The binder covered a patch of pseudoazurin, a copper protein from Hyphomicrobiales, built mostly from loops and short stretches of helix. Methionine, proline, leucine and phenylalanine side chains gave this surface an oily character, with lysines and an arginine alongside.

Target sequence: MKSRLLLVAAALLAISGSAQAANFDVLMLNKGTDGKTMGFSPSFLQIEPGDTVTFIPADKGHNAETILGMIPTDAETWKGNLNEEFTVTFTVPGLYGFKCQPHFGMGMVGLIEVGGDKSNLTGLMDVRLPAKAQARMMELFAKTSPRQ

Starting sequence of the 74-residue minibinder: QDLLERFERFYDEFMEGVRRRGPSKRREILREYRERHPEEFDEFFAGLTEEELRSDEFLDDLEDDAEYEEEQEQ

Nothing was measured: all structures were predicted, and every judgement of binding was inferred from them.

At the start, the binder's helix 1 lay against target Leu82, Gln101 and Pro102. Helix 3 and the following loop reached target His103, Met38 and Met106, while helix 5 ran along target Phe104, Gly105 and the stretch from Arg128 to Lys132. In each round a script mutated the best design so far, the parent, and mutations were carried forward only if the variant outranked it.

Round 1 introduced L4E and Y11F, and versus the parent the variant was predicted to be the stronger binder. Binder Leu4 had rested against target Asn63, Leu82, Gln101 and Pro102, whereas Glu4 formed a salt bridge with target Lys79. Binder Tyr11 had grazed target Pro102, and Phe11 had no steady partner. The new charge pair may have helped, but neither mutation was tested alone. Both were kept.

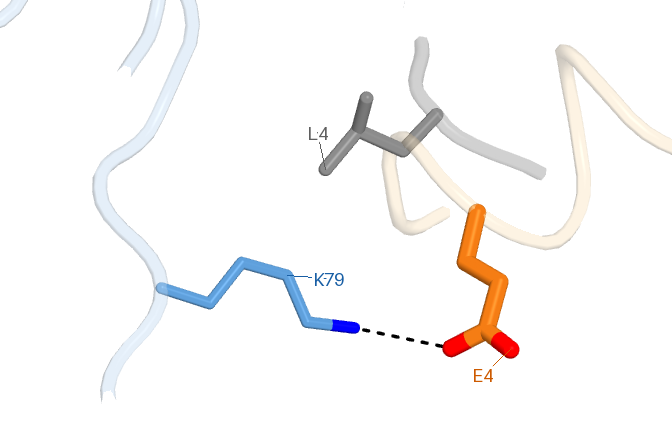
L4E beside target Lys79, with the old binder laid onto the new pose, the old side chain gray, the new one orange and the target residue blue. Dashes in these pictures mark polar contacts in a single prediction; the discussion ignores those that don't recur across predictions.

In round 2, with E43A in place, the design was predicted to bind worse. Binder Glu43 had leaned on target Leu82, while the short Ala43 only brushed target Gly61. Removing most of the side chain probably left the leucine less well covered.

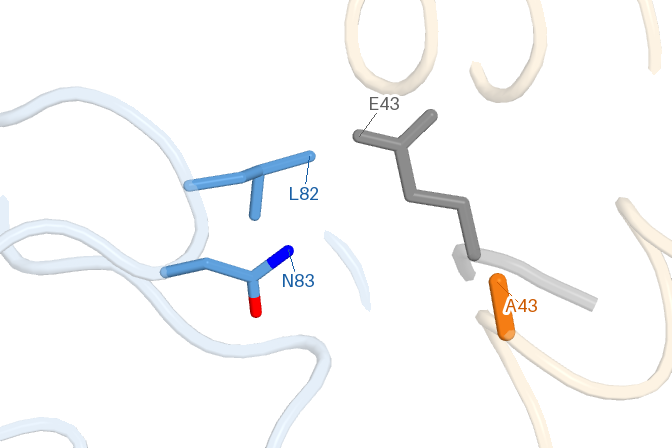
E43A with target Leu82 and Asn83.

In round 3, L48M and Q72H left the modelled hold on the target looser. Binder Met48 lay against target Met38 and Met106 just as leucine had, and binder His72 settled onto target Leu68, which glutamine had hardly reached. These contacts did not explain the decline.

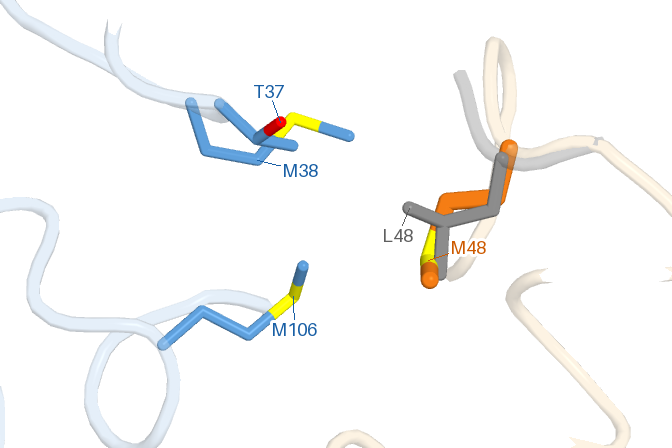
L48M with target Thr37, Met38 and Met106.

Round 4 combined L30V, E43A, F44L and E69R, and the variant was computed to bind more strongly than the parent. Binder Leu44 kept the phenylalanine's contact with target Leu82 and its backbone hydrogen bond to target His103, and also reached target Pro102, suggesting a good fit between nonpolar side chains. Binder position 30 made no steady target contact either way. Binder Ala43 again let go of Leu82, and Arg69 gave up the glutamate's bonds to target Lys99 and Gln101. Since E43A alone had hurt, the gain presumably depended on its companions. All four were carried forward.

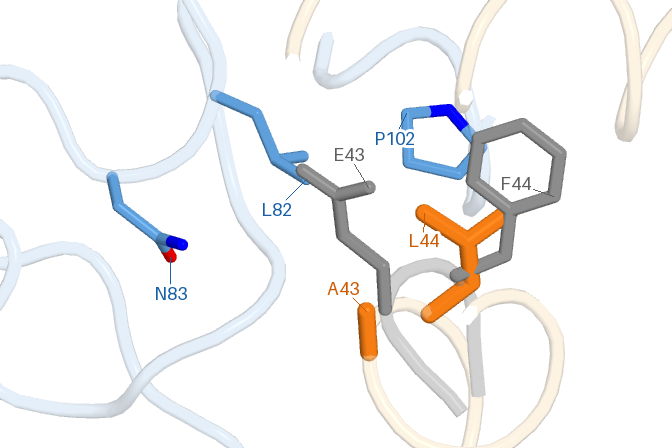
F44L and E43A with target Leu82, Asn83 and Pro102.

Round 5 paired E4S with D65V, giving a much weaker predicted binder than the parent. Binder Glu4, which now touched target Asn81 and hydrogen-bonded to the backbone of target Leu82, became a serine bonded to target Lys79. At binder position 65, valine met target Pro130 where aspartate had met Gly105. Either lost arrangement could have contributed.

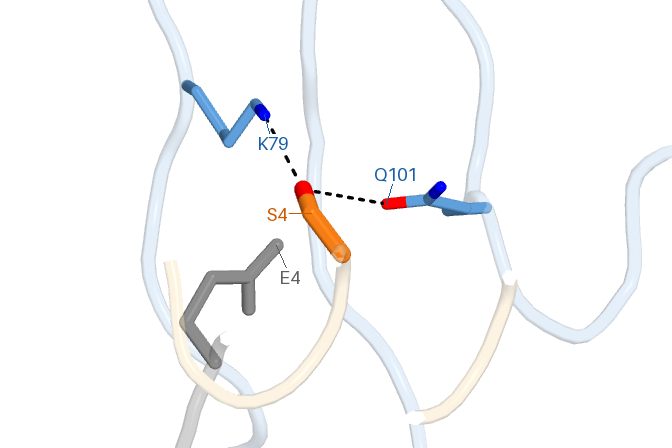
E4S with target Lys79 and Gln101, the old binder laid onto the new pose.

With F11L, L44Y, E52Q and D61L in place in round 6, the design was expected to bind far worse. Binder Leu11 lost the contacts Phe11 had by then made with target Gln101 and Pro102. Binder Tyr44 kept its backbone bond but left target Leu82 and Pro102, and binder Leu61 could not replace the aspartate's salt bridge to target Lys132. Binder position 52 only grazed target Thr37, before and after. Losses of packing and charge pairing probably added up.

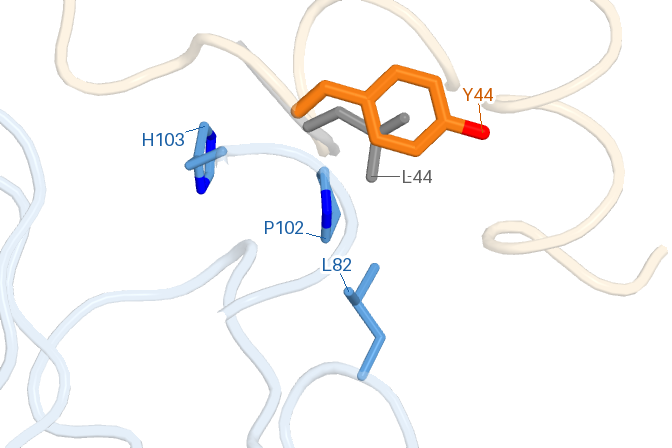
L44Y with target Leu82, Pro102 and His103.

In round 7, D65S and Y68P left the predicted hold much looser, and the pose shifted. Binder Tyr68 had spread over target Phe104, Arg128, Leu129 and Pro130, but proline, which also tends to break helices, held none of them. Binder Ser65 made hydrogen bonds along target Gln101, Pro102, Phe104 and Gly105, apparently without compensating.

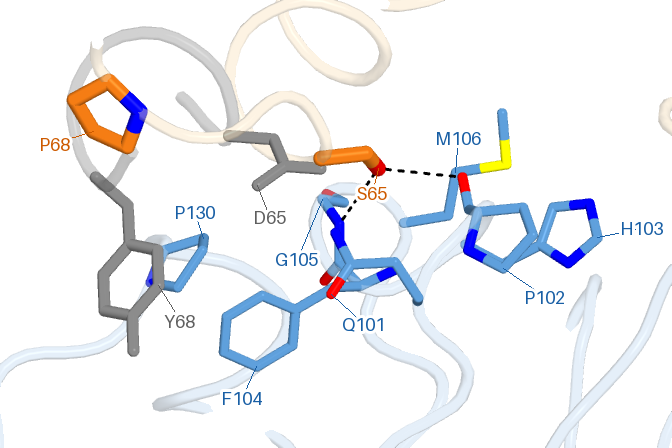
D65S and Y68P with target Gln101 through Met106 and Pro130.

Round 8 tested D65S alone, and the variant was computed to bind less strongly than the parent. Binder Ser65 scarcely reached target Gly105, where aspartate had sat closely, and the hydrogen bonds of round 7 did not appear. Serine may be too short for this spot. The milder decline suggested that Y68P had added harm of its own.

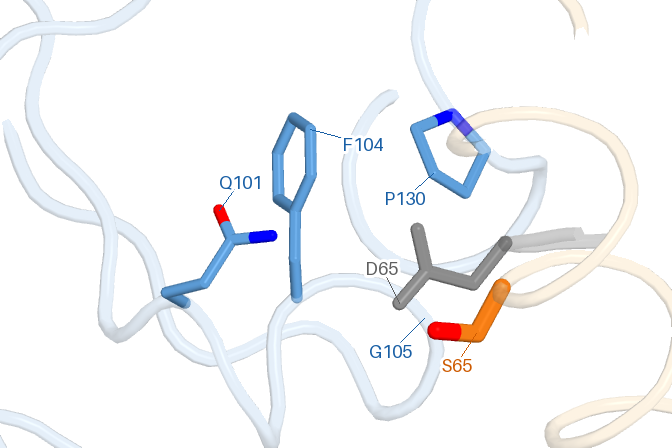
D65S with target Gln101, Phe104, Gly105 and Pro130.

Round 9 brought G47S and E71K, and versus the parent this was predicted to be a far weaker binder. Binder Ser47 sat more closely on target Asn30 and Met38 than glycine had. Binder Lys71, however, put a positive charge beside target Arg128, the glutamate's former salt-bridge partner. Repulsion was a plausible cause, though it was not isolated.

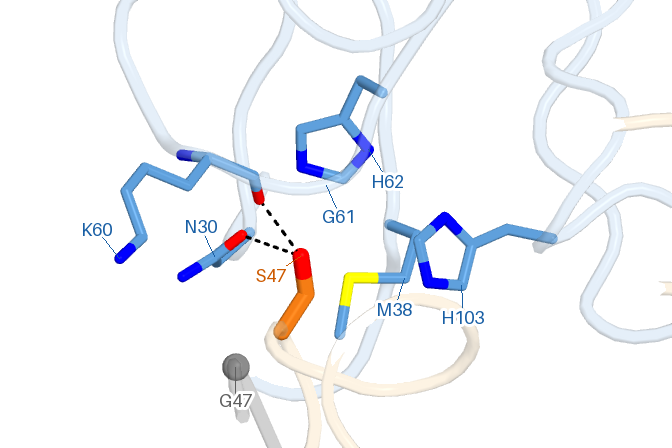
G47S with target residues including Asn30, Met38 and His103.

With F45L, L48E, D61N and D64E in place in round 10, predicted binding was far worse. The complex could not be modelled reliably, so the new contacts were unknown. In the parent, binder Phe45 had rested on target His103, Leu48 on the target's Met38 and Met106, and Asp64 on its Pro130, while Asp61 paired with its Lys132. Placing a charge against methionines while neutralizing a salt bridge may have been costly.

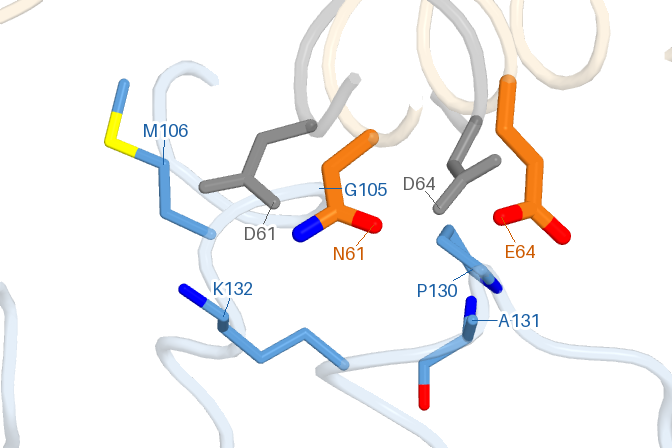
D61N and D64E with target Gly105, Met106 and Pro130 through Lys132.

In round 11, F11I and Y68W loosened the modelled hold. Binder Ile11 fell away from target Gln101 and Pro102. Binder Trp68 still covered target Phe104, Leu129 and Pro130, but traded packing against Arg128 for a hydrogen bond to its backbone. The larger ring seemed to find room, although the two effects could not be separated.

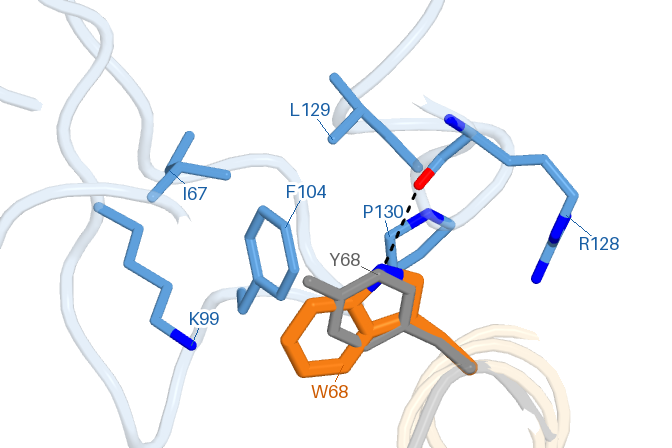
Y68W with target residues including Phe104, Arg128, Leu129 and Pro130.

Round 12 combined E4D, F11N, E52Q and D61E, and the variant was expected to bind much less strongly than the parent. Binder Asp4 bonded to target Lys79 and Gln101 but came near the like charge of target Glu65. Binder Asn11 lost the ring's contacts, whereas Gln52 stayed marginal and Glu61 preserved the aspartate's partners. The contacts pointed, without proof, to binder positions 4 and 11.

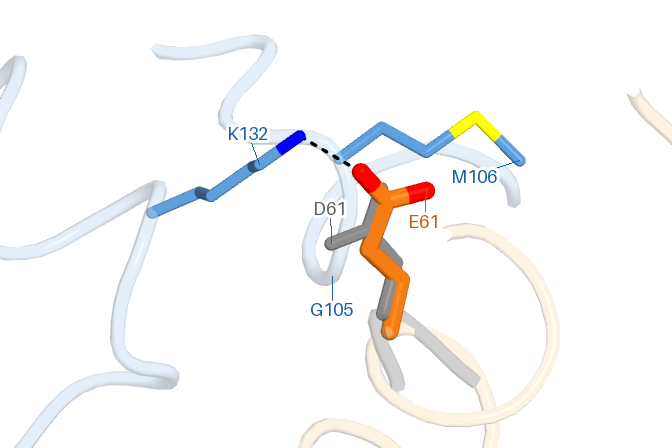
D61E with target Gly105, Met106 and Lys132.

Round 13 paired F45L with Y68L, and the variant was by prediction a much weaker binder than the parent. No trustworthy pose emerged. The binder had lost the ring against target His103 and the ring across target Phe104 and Pro130, and leucine perhaps offered too little flat surface at one or both sites.

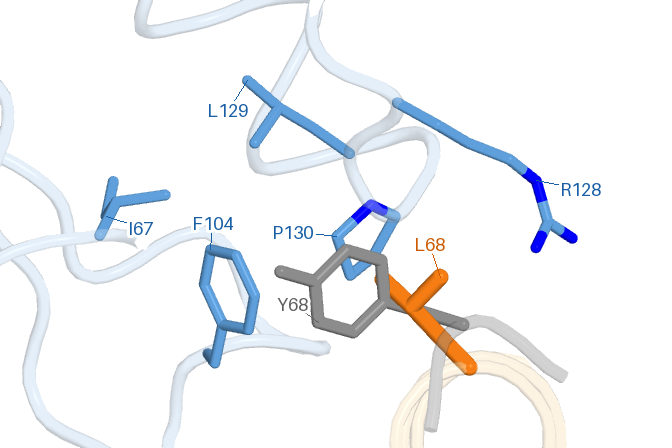
Y68L with target Ile67, Phe104 and Arg128 through Pro130.

With F7D, E52Q, D64Y and E71K in place in round 14, the design was computed to bind far worse. Binder Asp7 barely reached target Leu82, where Phe7 had rested, and binder Gln52 remained peripheral. Binder Tyr64 kept target Pro130 and added Ala131. Binder Lys71 again faced target Arg128, which also lost contact with binder Tyr68. This echoed round 9 and fitted the idea of repulsion, though other mutations were again present.

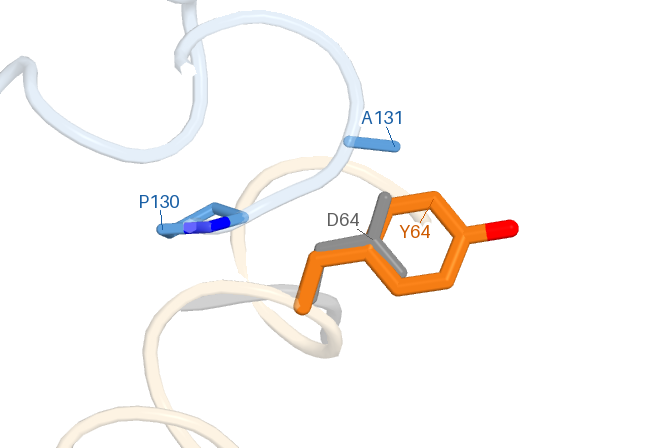
D64Y with target Pro130 and Ala131.

In round 15, D65V alone left the predicted hold far looser. Binder position 65 moved from target Gly105 to Pro130, and distant binder Glu4 lost target Asn81 and Leu82. In the starting design the aspartate had hydrogen-bonded to the Gly105 backbone, so this spot probably prefers a polar group. Valine's branched side chain also suits helices poorly. This mutation could by itself account for the drop in round 5.

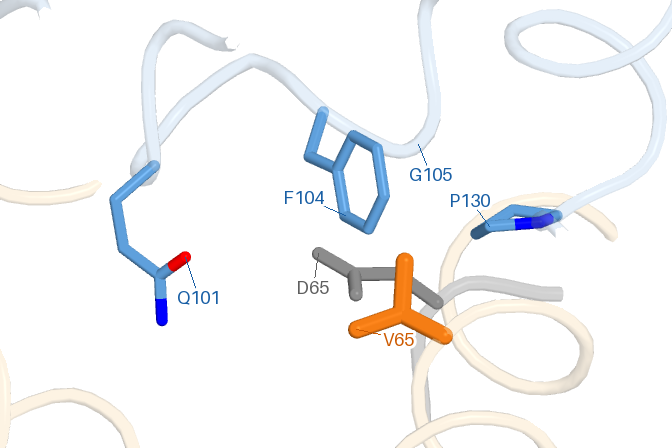
D65V with target Gln101, Phe104, Gly105 and Pro130.

Round 16 tried the reversion R69E, and the variant was modelled as binding less strongly than the parent. Binder Arg69 had only skimmed target Gln101, and Glu69 only skimmed target Lys99. The result supported a contribution from arginine in round 4, but direct contacts did not reveal why.

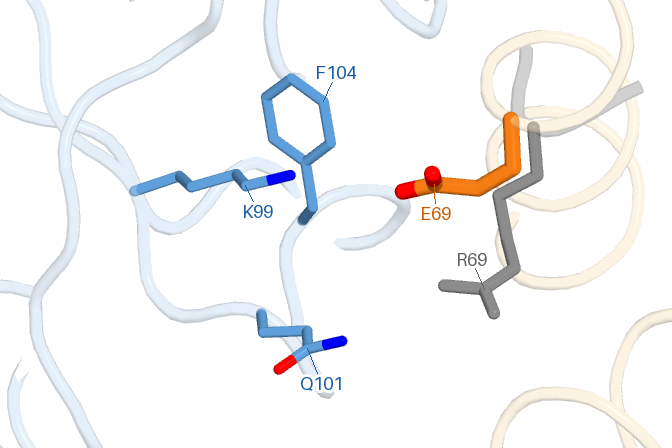
R69E with target Lys99, Gln101 and Phe104.

Round 17 introduced E57D and D65L, producing a far weaker predicted binder than the parent. Binder Asp57 retained the salt bridge to target Lys132 but lost the longer glutamate's packing against it. Binder Leu65 touched target Phe104 as well as Gly105, while helix 1 lost contacts. Although not isolated, leucine fitted the pattern of position 65 disfavoring nonpolar replacements.

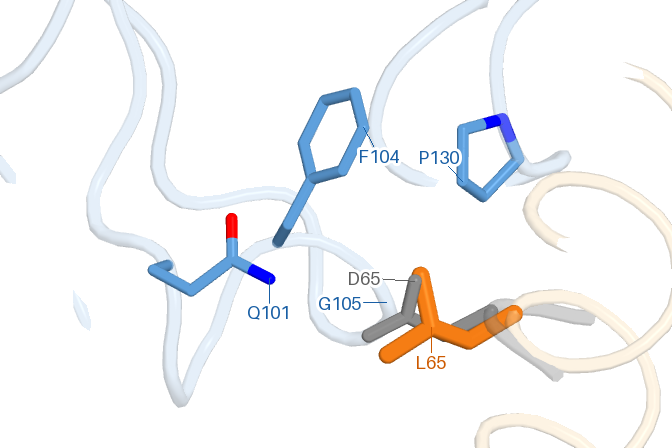
D65L with target Gln101, Phe104, Gly105 and Pro130.

With F7A in place in round 18, the design was predicted to bind better. Binder Ala7 hardly touched target Leu82, where the ring had lain, but its neighbors rearranged. Binder Glu8 exchanged a salt bridge with target Lys79 for a hydrogen bond to the Leu82 backbone, and binder Glu4 left that backbone and target Asn81 to bond with target Asn83. Removing bulk may have let helix 1 settle more favorably against this loop. F7A was kept.

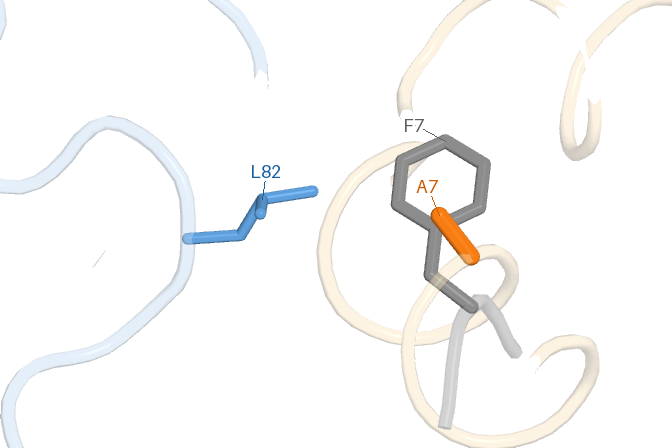
F7A with target Leu82.

In round 19, D65V and Y68M left the computed hold much looser, with no dependable pose. In the parent, binder Asp65 had lain against target Phe104 and Gly105, and binder Tyr68 against target Phe104, Arg128 and Pro130. Valine had already been very damaging alone, so the methionine's share remained unknown.

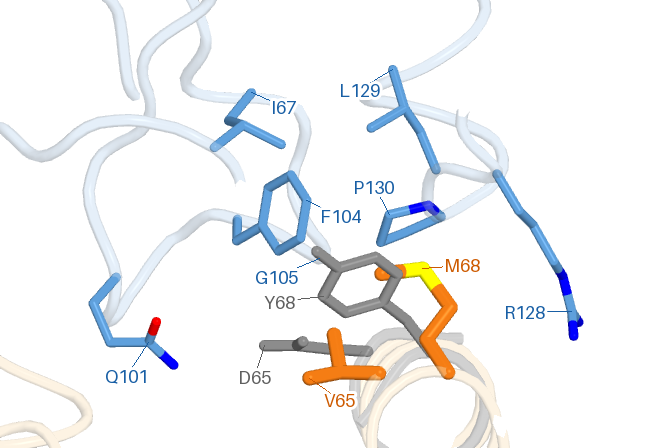
Y68M and D65V with target residues including Phe104, Gly105, Arg128 and Pro130.

The best design overall came from round 18 and carried L4E, F7A, Y11F, L30V, E43A, F44L and E69R. It was predicted to bind far better than the starting design, with a confidently modelled interface.

Final sequence: QDLEERAERFFDEFMEGVRRRGPSKRREIVREYRERHPEEFDALFAGLTEEELRSDEFLDDLEDDAEYREEQEQ

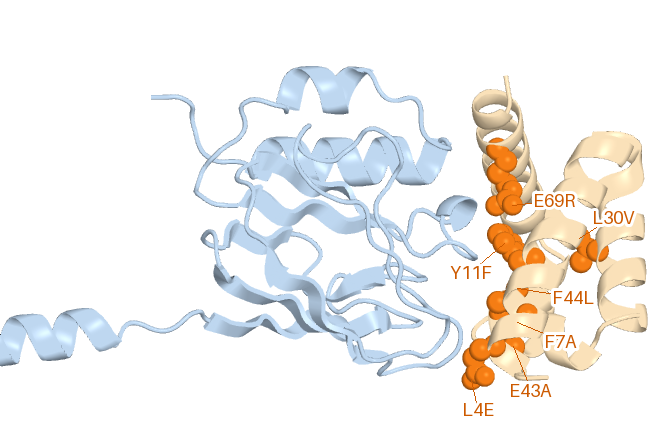
The whole final complex, with the target pale blue, the binder pale orange and side chains that differ from the start as orange spheres.

Against this target, the predictions favored nonpolar and aromatic side chains over the oily patches. Binder Phe11 covered target Gln101 and Pro102, Leu44 spanned the target's Leu82 and Pro102, Phe45 met its His103, Leu48 met its Met38 and Met106, and Tyr68 lay across its Phe104, Arg128 and Pro130. Acidic residues suited the surroundings: binder Glu57 and Asp61 paired with target Lys132, binder Glu71 paired with target Arg128, and binder Glu4 and Glu8 hydrogen-bonded to the target's loop at Leu82 and Asn83.

The clearest preferences, from single mutations, were for aspartate at binder position 65 beside target Gly105, a small alanine over phenylalanine at 7, and arginine over glutamate at 69. Valine at 65 was strongly disfavored and serine less so, and trimming binder Glu43 to alanine was unfavorable on its own. Less directly, the combined mutations suggested avoiding a positive charge beside target Arg128, a charge against the target's methionines, the loss of the acid at binder position 61, and the removal of the binder's aromatic rings at 11, 45 and 68.